Mutations in a nanobody designed against a MoaD/ThiS family protein

The target was a MoaD/ThiS family protein from the TACK group.

Target sequence: MSRTETQQLGTEVIVRLIGVLASAAGNRELRLDTASIATVADLVRELLRTVNNPLFESYLVEAGTKDPRPNVIILLNEQDCNMFSGLNTRIEGTTVVTIIPVAHGG

Starting nanobody, numbered sequentially along the chain: QVQLVESGGALVQPGGSLRLSCAASGRISDIVLIRWYRQAPGKEREWVAYIVLRYNEPLYEDSVKGRFTISRDDARNTVYLQMNSLKPEDTAVYYCAAMVRRRGGTETYWGQGTQVTVSS

Modelled complex:
Amino acid sequence: MSRTETQQLGTEVIVRLIGVLASAAGNRELRLDTASIATVADLVRELLRTVNNPLFESYLVEAGTKDPRPNVIILLNEQDCNMFSGLNTRIEGTTVVTIIPVAHGG
Amino acid sequence: QVQLVESGGALVQPGGSLRLSCAASGRISDIVLIRWYRQAPGKEREWVAYIVLRYNEPLYEDSVKGRFTISRDDARNTVYLQMNSLKPEDTAVYYCAAMVRRRGGTETYWGQGTQVTVSS
């Protein structure tokens, strides 16, 4: 049954949400379809689509631009300093993504 | 602008316990998270556990879950790593790091490390 449709084989994106992001999404952890995720920008778009909640969107991205960088820190496989060279950072293979709001309620 | 000093590393027997301290000073109000890393000889530095300070929310690497616990003392600007049920594979230099939000990205400050040796 594992070979149903898309490119699920061998890749998986697991998103861990911290603080207000988890509350707004109703889940602390989400598993995303990797078919449409090649970069951090793709990941952000897929999260917004999957959660489909204006409060969550307001915590994740800056209004208008949809840019996550003013609002959150994004870790790929818990790697910190050089993993976020921009929205074009590639997400390859099975990846755990942790998203941390910069400021609670702010 | 942030200084970190680790302490508490020691030689302990398998099954023993140890508590590490990471004392922060300087412009600490900008710190988003404090993370513990470890590096065994000949291996890459790996994350162990961290705490997101605003939410007091700890996260742990799978191999230490249930054995290690992060706590903090805000009056002393110190984060602790309580390590229980220690195994020889936990032998490493342990580092704390502070990830600070800056305009245009993040900046990471590192302590100098403290040696933990688990040996019978």

All structures and binding outcomes here were computational predictions, and none was measured.

The first variant, Tyr55Asn in the nanobody's CDR2, was predicted to be very damaging. The tyrosine had lain against target Gly19 and Pro101, whereas the asparagine only grazed target Ile18 and Gly19. Glycine and proline offer surfaces that an aromatic ring can cover well, and a short polar side chain probably left them exposed. The starting design remained the template, the best design so far and the basis for the next variant.

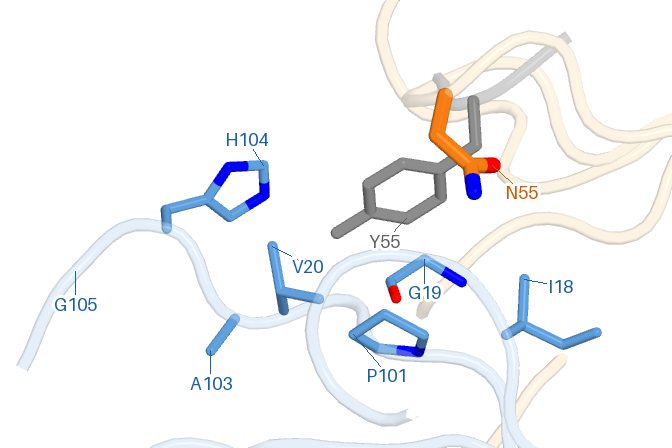
Tyr55Asn, with the old side chain in gray, the new one in orange and target residues, including Ile18, Gly19 and Pro101, in blue. The close-ups each come from a single predicted structure, whose polar contacts are dashed; the discussion ignores those that don't recur across predictions.

Tyr50Asn, also in CDR2, was expected to reduce affinity sharply. Tyr50 had both hydrogen-bonded to target Glu78 and rested against it. The asparagine could not be placed reliably, so its contacts were uncertain, but it was plausibly too short to do either job. Tyr50 was kept.

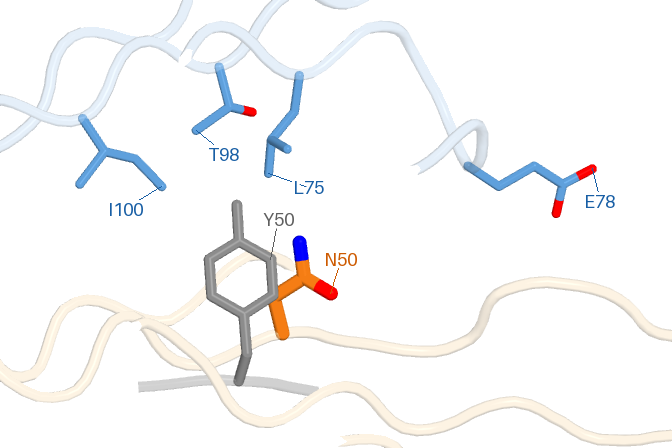
Tyr50Asn beside target Leu75, Glu78, Thr98 and Ile100.

Tyr55Leu was computed to be unfavorable, though less so than asparagine at the same position. Leucine held on to target Pro101 but not Gly19. Nearby, nanobody Val52 and Glu57 lost contact with target Ile18, and Glu57 lost its hydrogen bond to the Gly19 backbone, although nanobody Arg35 gained contact with target Glu78. A branched hydrophobic side chain seemed to replace only part of what the ring supplied, and the template was unchanged.

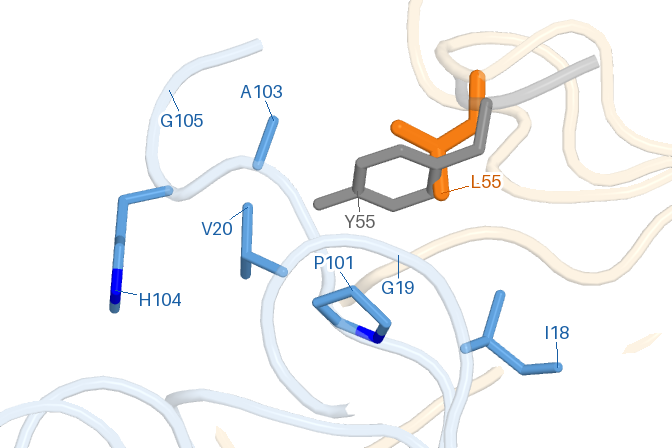
Tyr55Leu with target Ile18, Gly19, Val20 and Pro101.

In CDR1, Arg35Leu was expected to hurt binding. The arginine had formed a salt bridge with target Glu78 and a hydrogen bond to its backbone, while leucine found no lasting partner on the target. Nanobody Leu33 gained contact with target Ile100, and nanobody Met99 lost contact with target Ile73. The likely cost was the removal of a polar partner for Glu78, and the mutation was dropped.

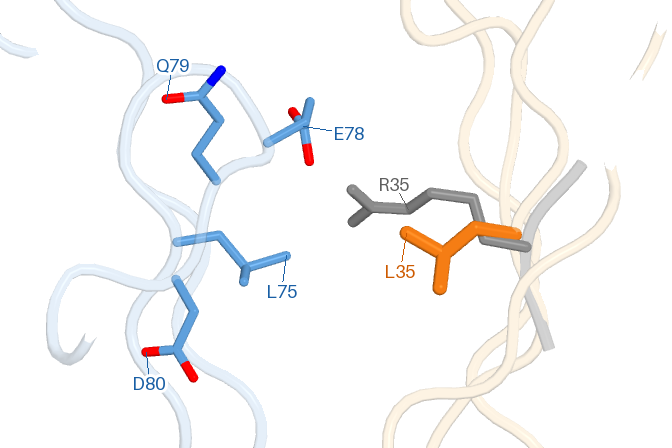
Arg35Leu near target Leu75, Glu78, Gln79 and Asp80.

Arg35His was predicted to be damaging as well. Histidine can donate a hydrogen bond, but it is shorter than arginine and mostly uncharged, and it made only marginal contact with target Glu78. Elsewhere, nanobody Glu57 lost its hydrogen bond to target Gly19, and target Ile18 was met by nanobody Tyr55 in place of Leu59. Together, the two substitutions suggested that position 35 needed reach as well as polarity, and Arg35 stayed.

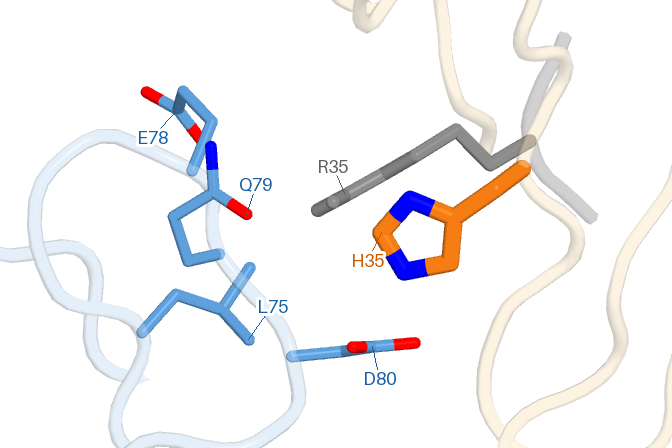
Arg35His near target Leu75, Glu78, Gln79 and Asp80.

Pro58Thr in CDR2 was expected to enhance affinity. Neither proline nor threonine made steady contact with the target, so direct contacts did not explain the gain. Around the site, nanobody Arg35 settled against target Glu78, nanobody Leu59 eased away from target Ile18, and framework Lys65 was no longer close to the like charge of target Arg16. Removing the rigid proline may have let this stretch of the nanobody sit more comfortably. This variant became the template.

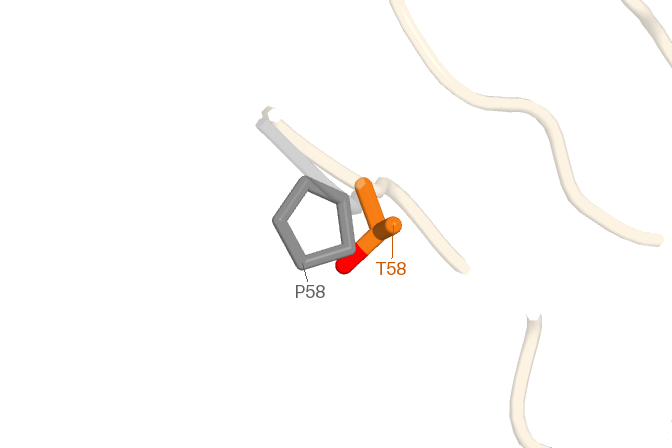
Pro58Thr, with no target residue close enough to be drawn.

Val32Tyr in CDR1 was computed to be unfavorable relative to the new template. Tyrosine touched the same target residues as valine, Ile73 and Val102, but close contacts were lost elsewhere: nanobody Arg35 with target Glu78, nanobody Met99 with target Asp80, and nanobody Arg101 with target Val102. The large ring probably crowded its neighbors without reaching anything new. Val32 was retained.

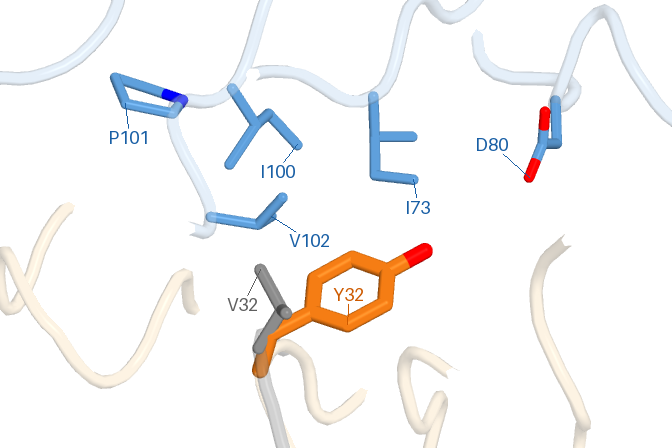
Val32Tyr among target Ile73, Asp80, Ile100 and Val102.

Val52Thr in CDR2 was expected to reduce affinity greatly. Valine had spanned target Ile18 and Ile100, and threonine kept only Ile100. Nanobody Arg35 also fitted less closely against target Glu78, and new contacts from nanobody Leu33 and Arg101 did not compensate. Because threonine has nearly the shape of valine, the likely fault was a hydroxyl placed where a methyl group had faced hydrophobic side chains. The mutation was not carried forward.

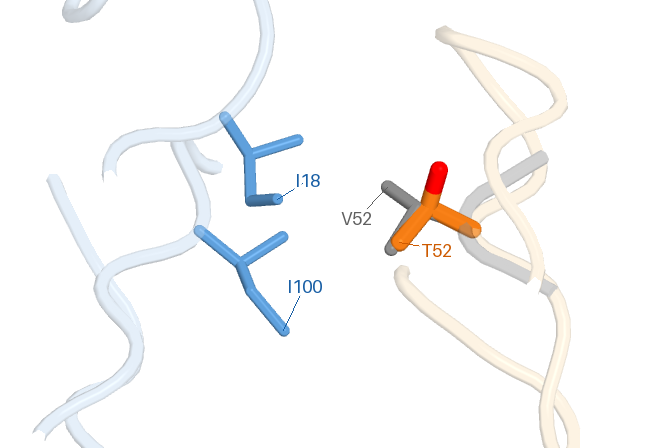
Val52Thr with target Ile18 and Ile100.

Leu59Thr in CDR2 was predicted to be advantageous. Leucine had only brushed target Arg16, Ile18, Glu78 and Thr98, whereas threonine formed a hydrogen bond to Arg16. A defined polar contact apparently suited this spot better than a loosely held hydrophobic group. The gain came even though nanobody Arg35 lost its salt bridge and close fit with target Glu78, and nanobody Arg54 lost contact with target Ala103. Thr59 joined Thr58 in the template.

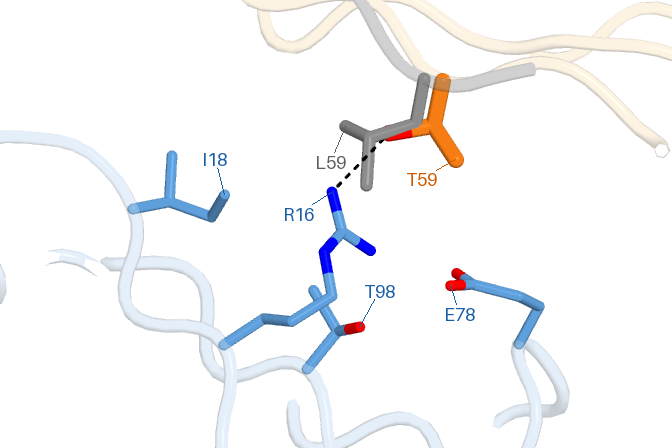
Leu59Thr with target Arg16, Ile18, Glu78 and Thr98.

Leu33Ile in CDR1 was predicted to be harmless, with no clear benefit. Leucine had been at the edge of contact with target Ile73 and Ile100, and isoleucine sat more firmly on both. The contacts did not explain why the closer fit brought no gain, and the template kept Leu33.

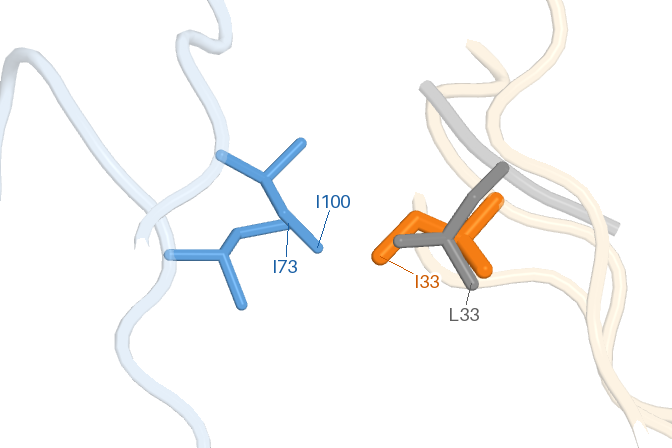
Leu33Ile beside target Ile73 and Ile100.

Tyr55Phe was expected to leave affinity about the same. Phenylalanine covered target Gly19, Val20 and Pro101 just as tyrosine did in this template. In CDR3, Arg101 gained a hydrogen bond to the backbone of target Arg69, while Thr106 lost contact with target Ile73. Set beside the asparagine and leucine variants, this suggested that the aromatic ring mattered at position 55 and the hydroxyl was dispensable. Tyr55 stayed in place.

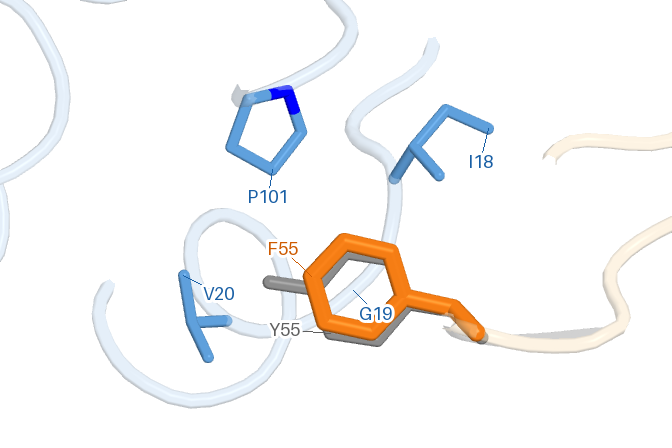
Tyr55Phe with target Ile18, Gly19, Val20 and Pro101.

In CDR3, Arg101Lys was predicted to be tolerated. Lysine preserved the contact with target Val102 and added hydrogen bonds to the backbone of target Arg69 and Val72, while nanobody Thr106 lost contact with target Ile73. Either long, positively charged side chain seemed able to serve here. With no net advantage, the mutation was not adopted.

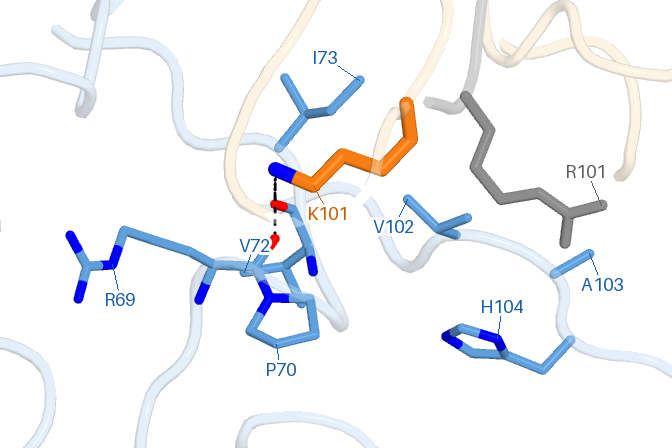
Arg101Lys near target Arg69, Pro70, Val72, Ile73 and Val102.

Gly104Leu, further along CDR3, was computed to be neutral. Glycine had scarcely reached target Arg69, and leucine lay against both Arg69 and Pro70. The added contact may have been too exposed to count for much, or offset by the loss of glycine's flexibility. The template kept Gly104.

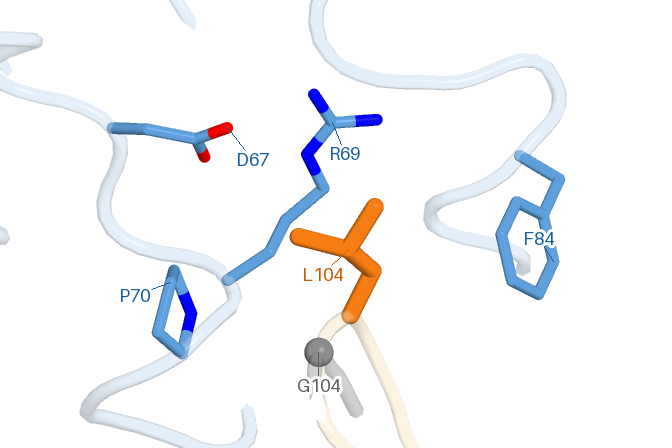
Gly104Leu with target Asp67, Arg69, Pro70 and Phe84.

Val32Ile in CDR1 was expected neither to help nor to hurt. Isoleucine met target Ile73 and Val102 as valine had, and the surrounding contacts were undisturbed. The site appeared to have room for one more carbon, though not for the tyrosine ring tried earlier. Valine remained in the template.

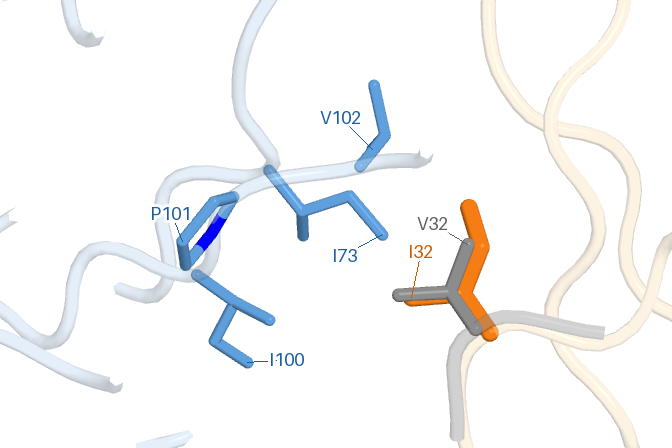
Val32Ile among target Ile73, Ile100, Pro101 and Val102.

Gly105Pro in CDR3 was computed to be favorable. Glycine had made only a faint contact with target Arg69, whereas proline rested on the ring of Phe84, in a target helix. Nanobody Arg101 also gained hydrogen bonds to the backbone of target Arg69 and Val72 and a contact with target Ile73, which nanobody Met99 and Thr106 gave up. Proline pairs well with aromatic rings and restricts a loop's motion, so the new contact, a better-held CDR3 or both could have been responsible. Pro105 was added to the template.

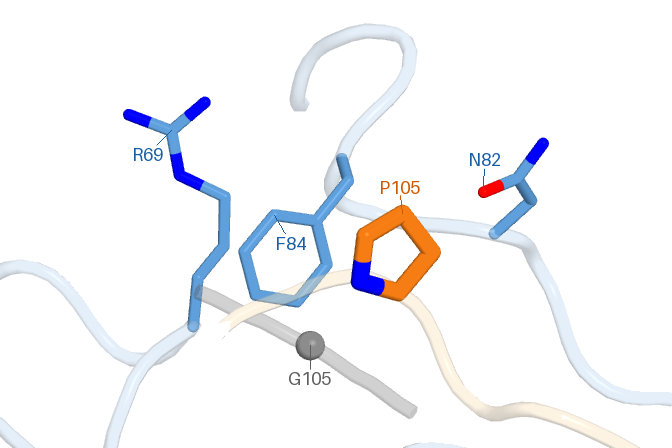
Gly105Pro with target Arg69, Asn82 and Phe84.

Thr59Glu in CDR2 was expected to reduce affinity. It exchanged the threonine's hydrogen bond to target Arg16 for a salt bridge with the same residue, so the contacts alone did not account for the loss. The cost of stripping water from a carboxylate, or of bringing it near target Glu78, may have outweighed the charge pairing. Thr59 was kept.

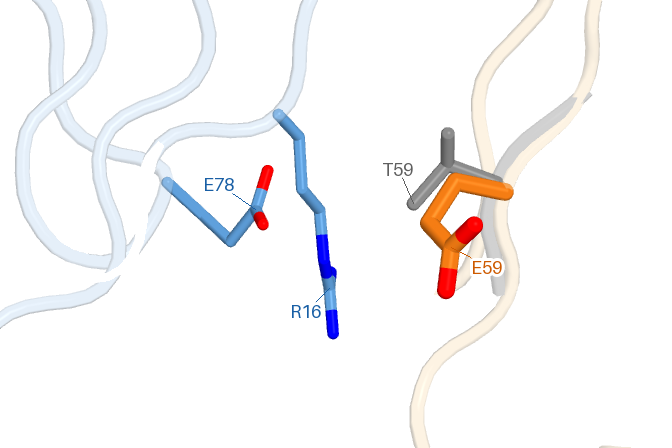
Thr59Glu with target Arg16 and Glu78.

The best design overall carried Pro58Thr, Leu59Thr and Gly105Pro. It was predicted to bind far better than the starting nanobody, and its interface was modelled with confidence.

Final sequence: QVQLVESGGALVQPGGSLRLSCAASGRISDIVLIRWYRQAPGKEREWVAYIVLRYNETTYEDSVKGRFTISRDDARNTVYLQMNSLKPEDTAVYYCAAMVRRRGPTETYWGQGTQVTVSS

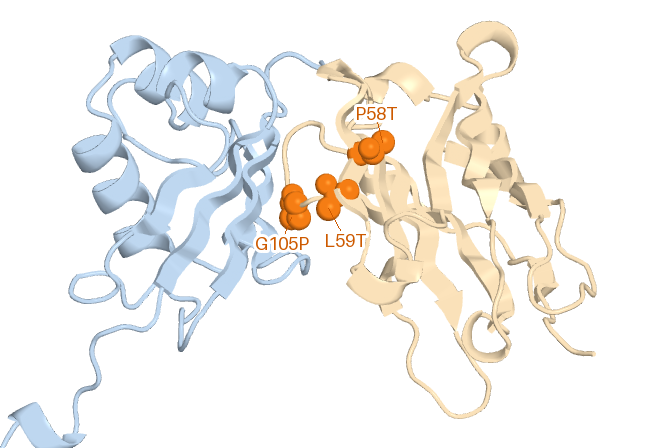
The final complex, with the target in pale blue, the nanobody in pale orange and the side chains of Thr58, Thr59 and Pro105 as orange spheres.

Taken together, the predictions favored a binder that covered the target's hydrophobic strand residues and adjoining loops with closely fitting nonpolar groups. That meant an aromatic ring at nanobody position 55 over target Gly19, Val20 and Pro101, and valine at position 52 against target Ile18 and Ile100. Modest aliphatic side chains suited positions 32 and 33, facing target Ile73, Ile100 and Val102. Target Glu78 was best served by nanobody Tyr50 and Arg35, the latter holding its backbone in the final design without a salt bridge. Nanobody Trp47 also lay against Glu78, and nanobody Glu57 paired with target Arg28 and the Gly19 backbone, but neither position was varied.

Around that core, the predictions favored threonine over proline at position 58, a small neutral hydrogen-bonding residue at 59 for target Arg16, arginine or lysine at 101 for the backbone of target Arg69 and Val72, and proline at 105 for target Phe84. They argued against giving up the rings at 50 and 55, shortening the arginine at 35, introducing polarity at 52, placing a bulky ring at 32 or putting a negative charge at 59.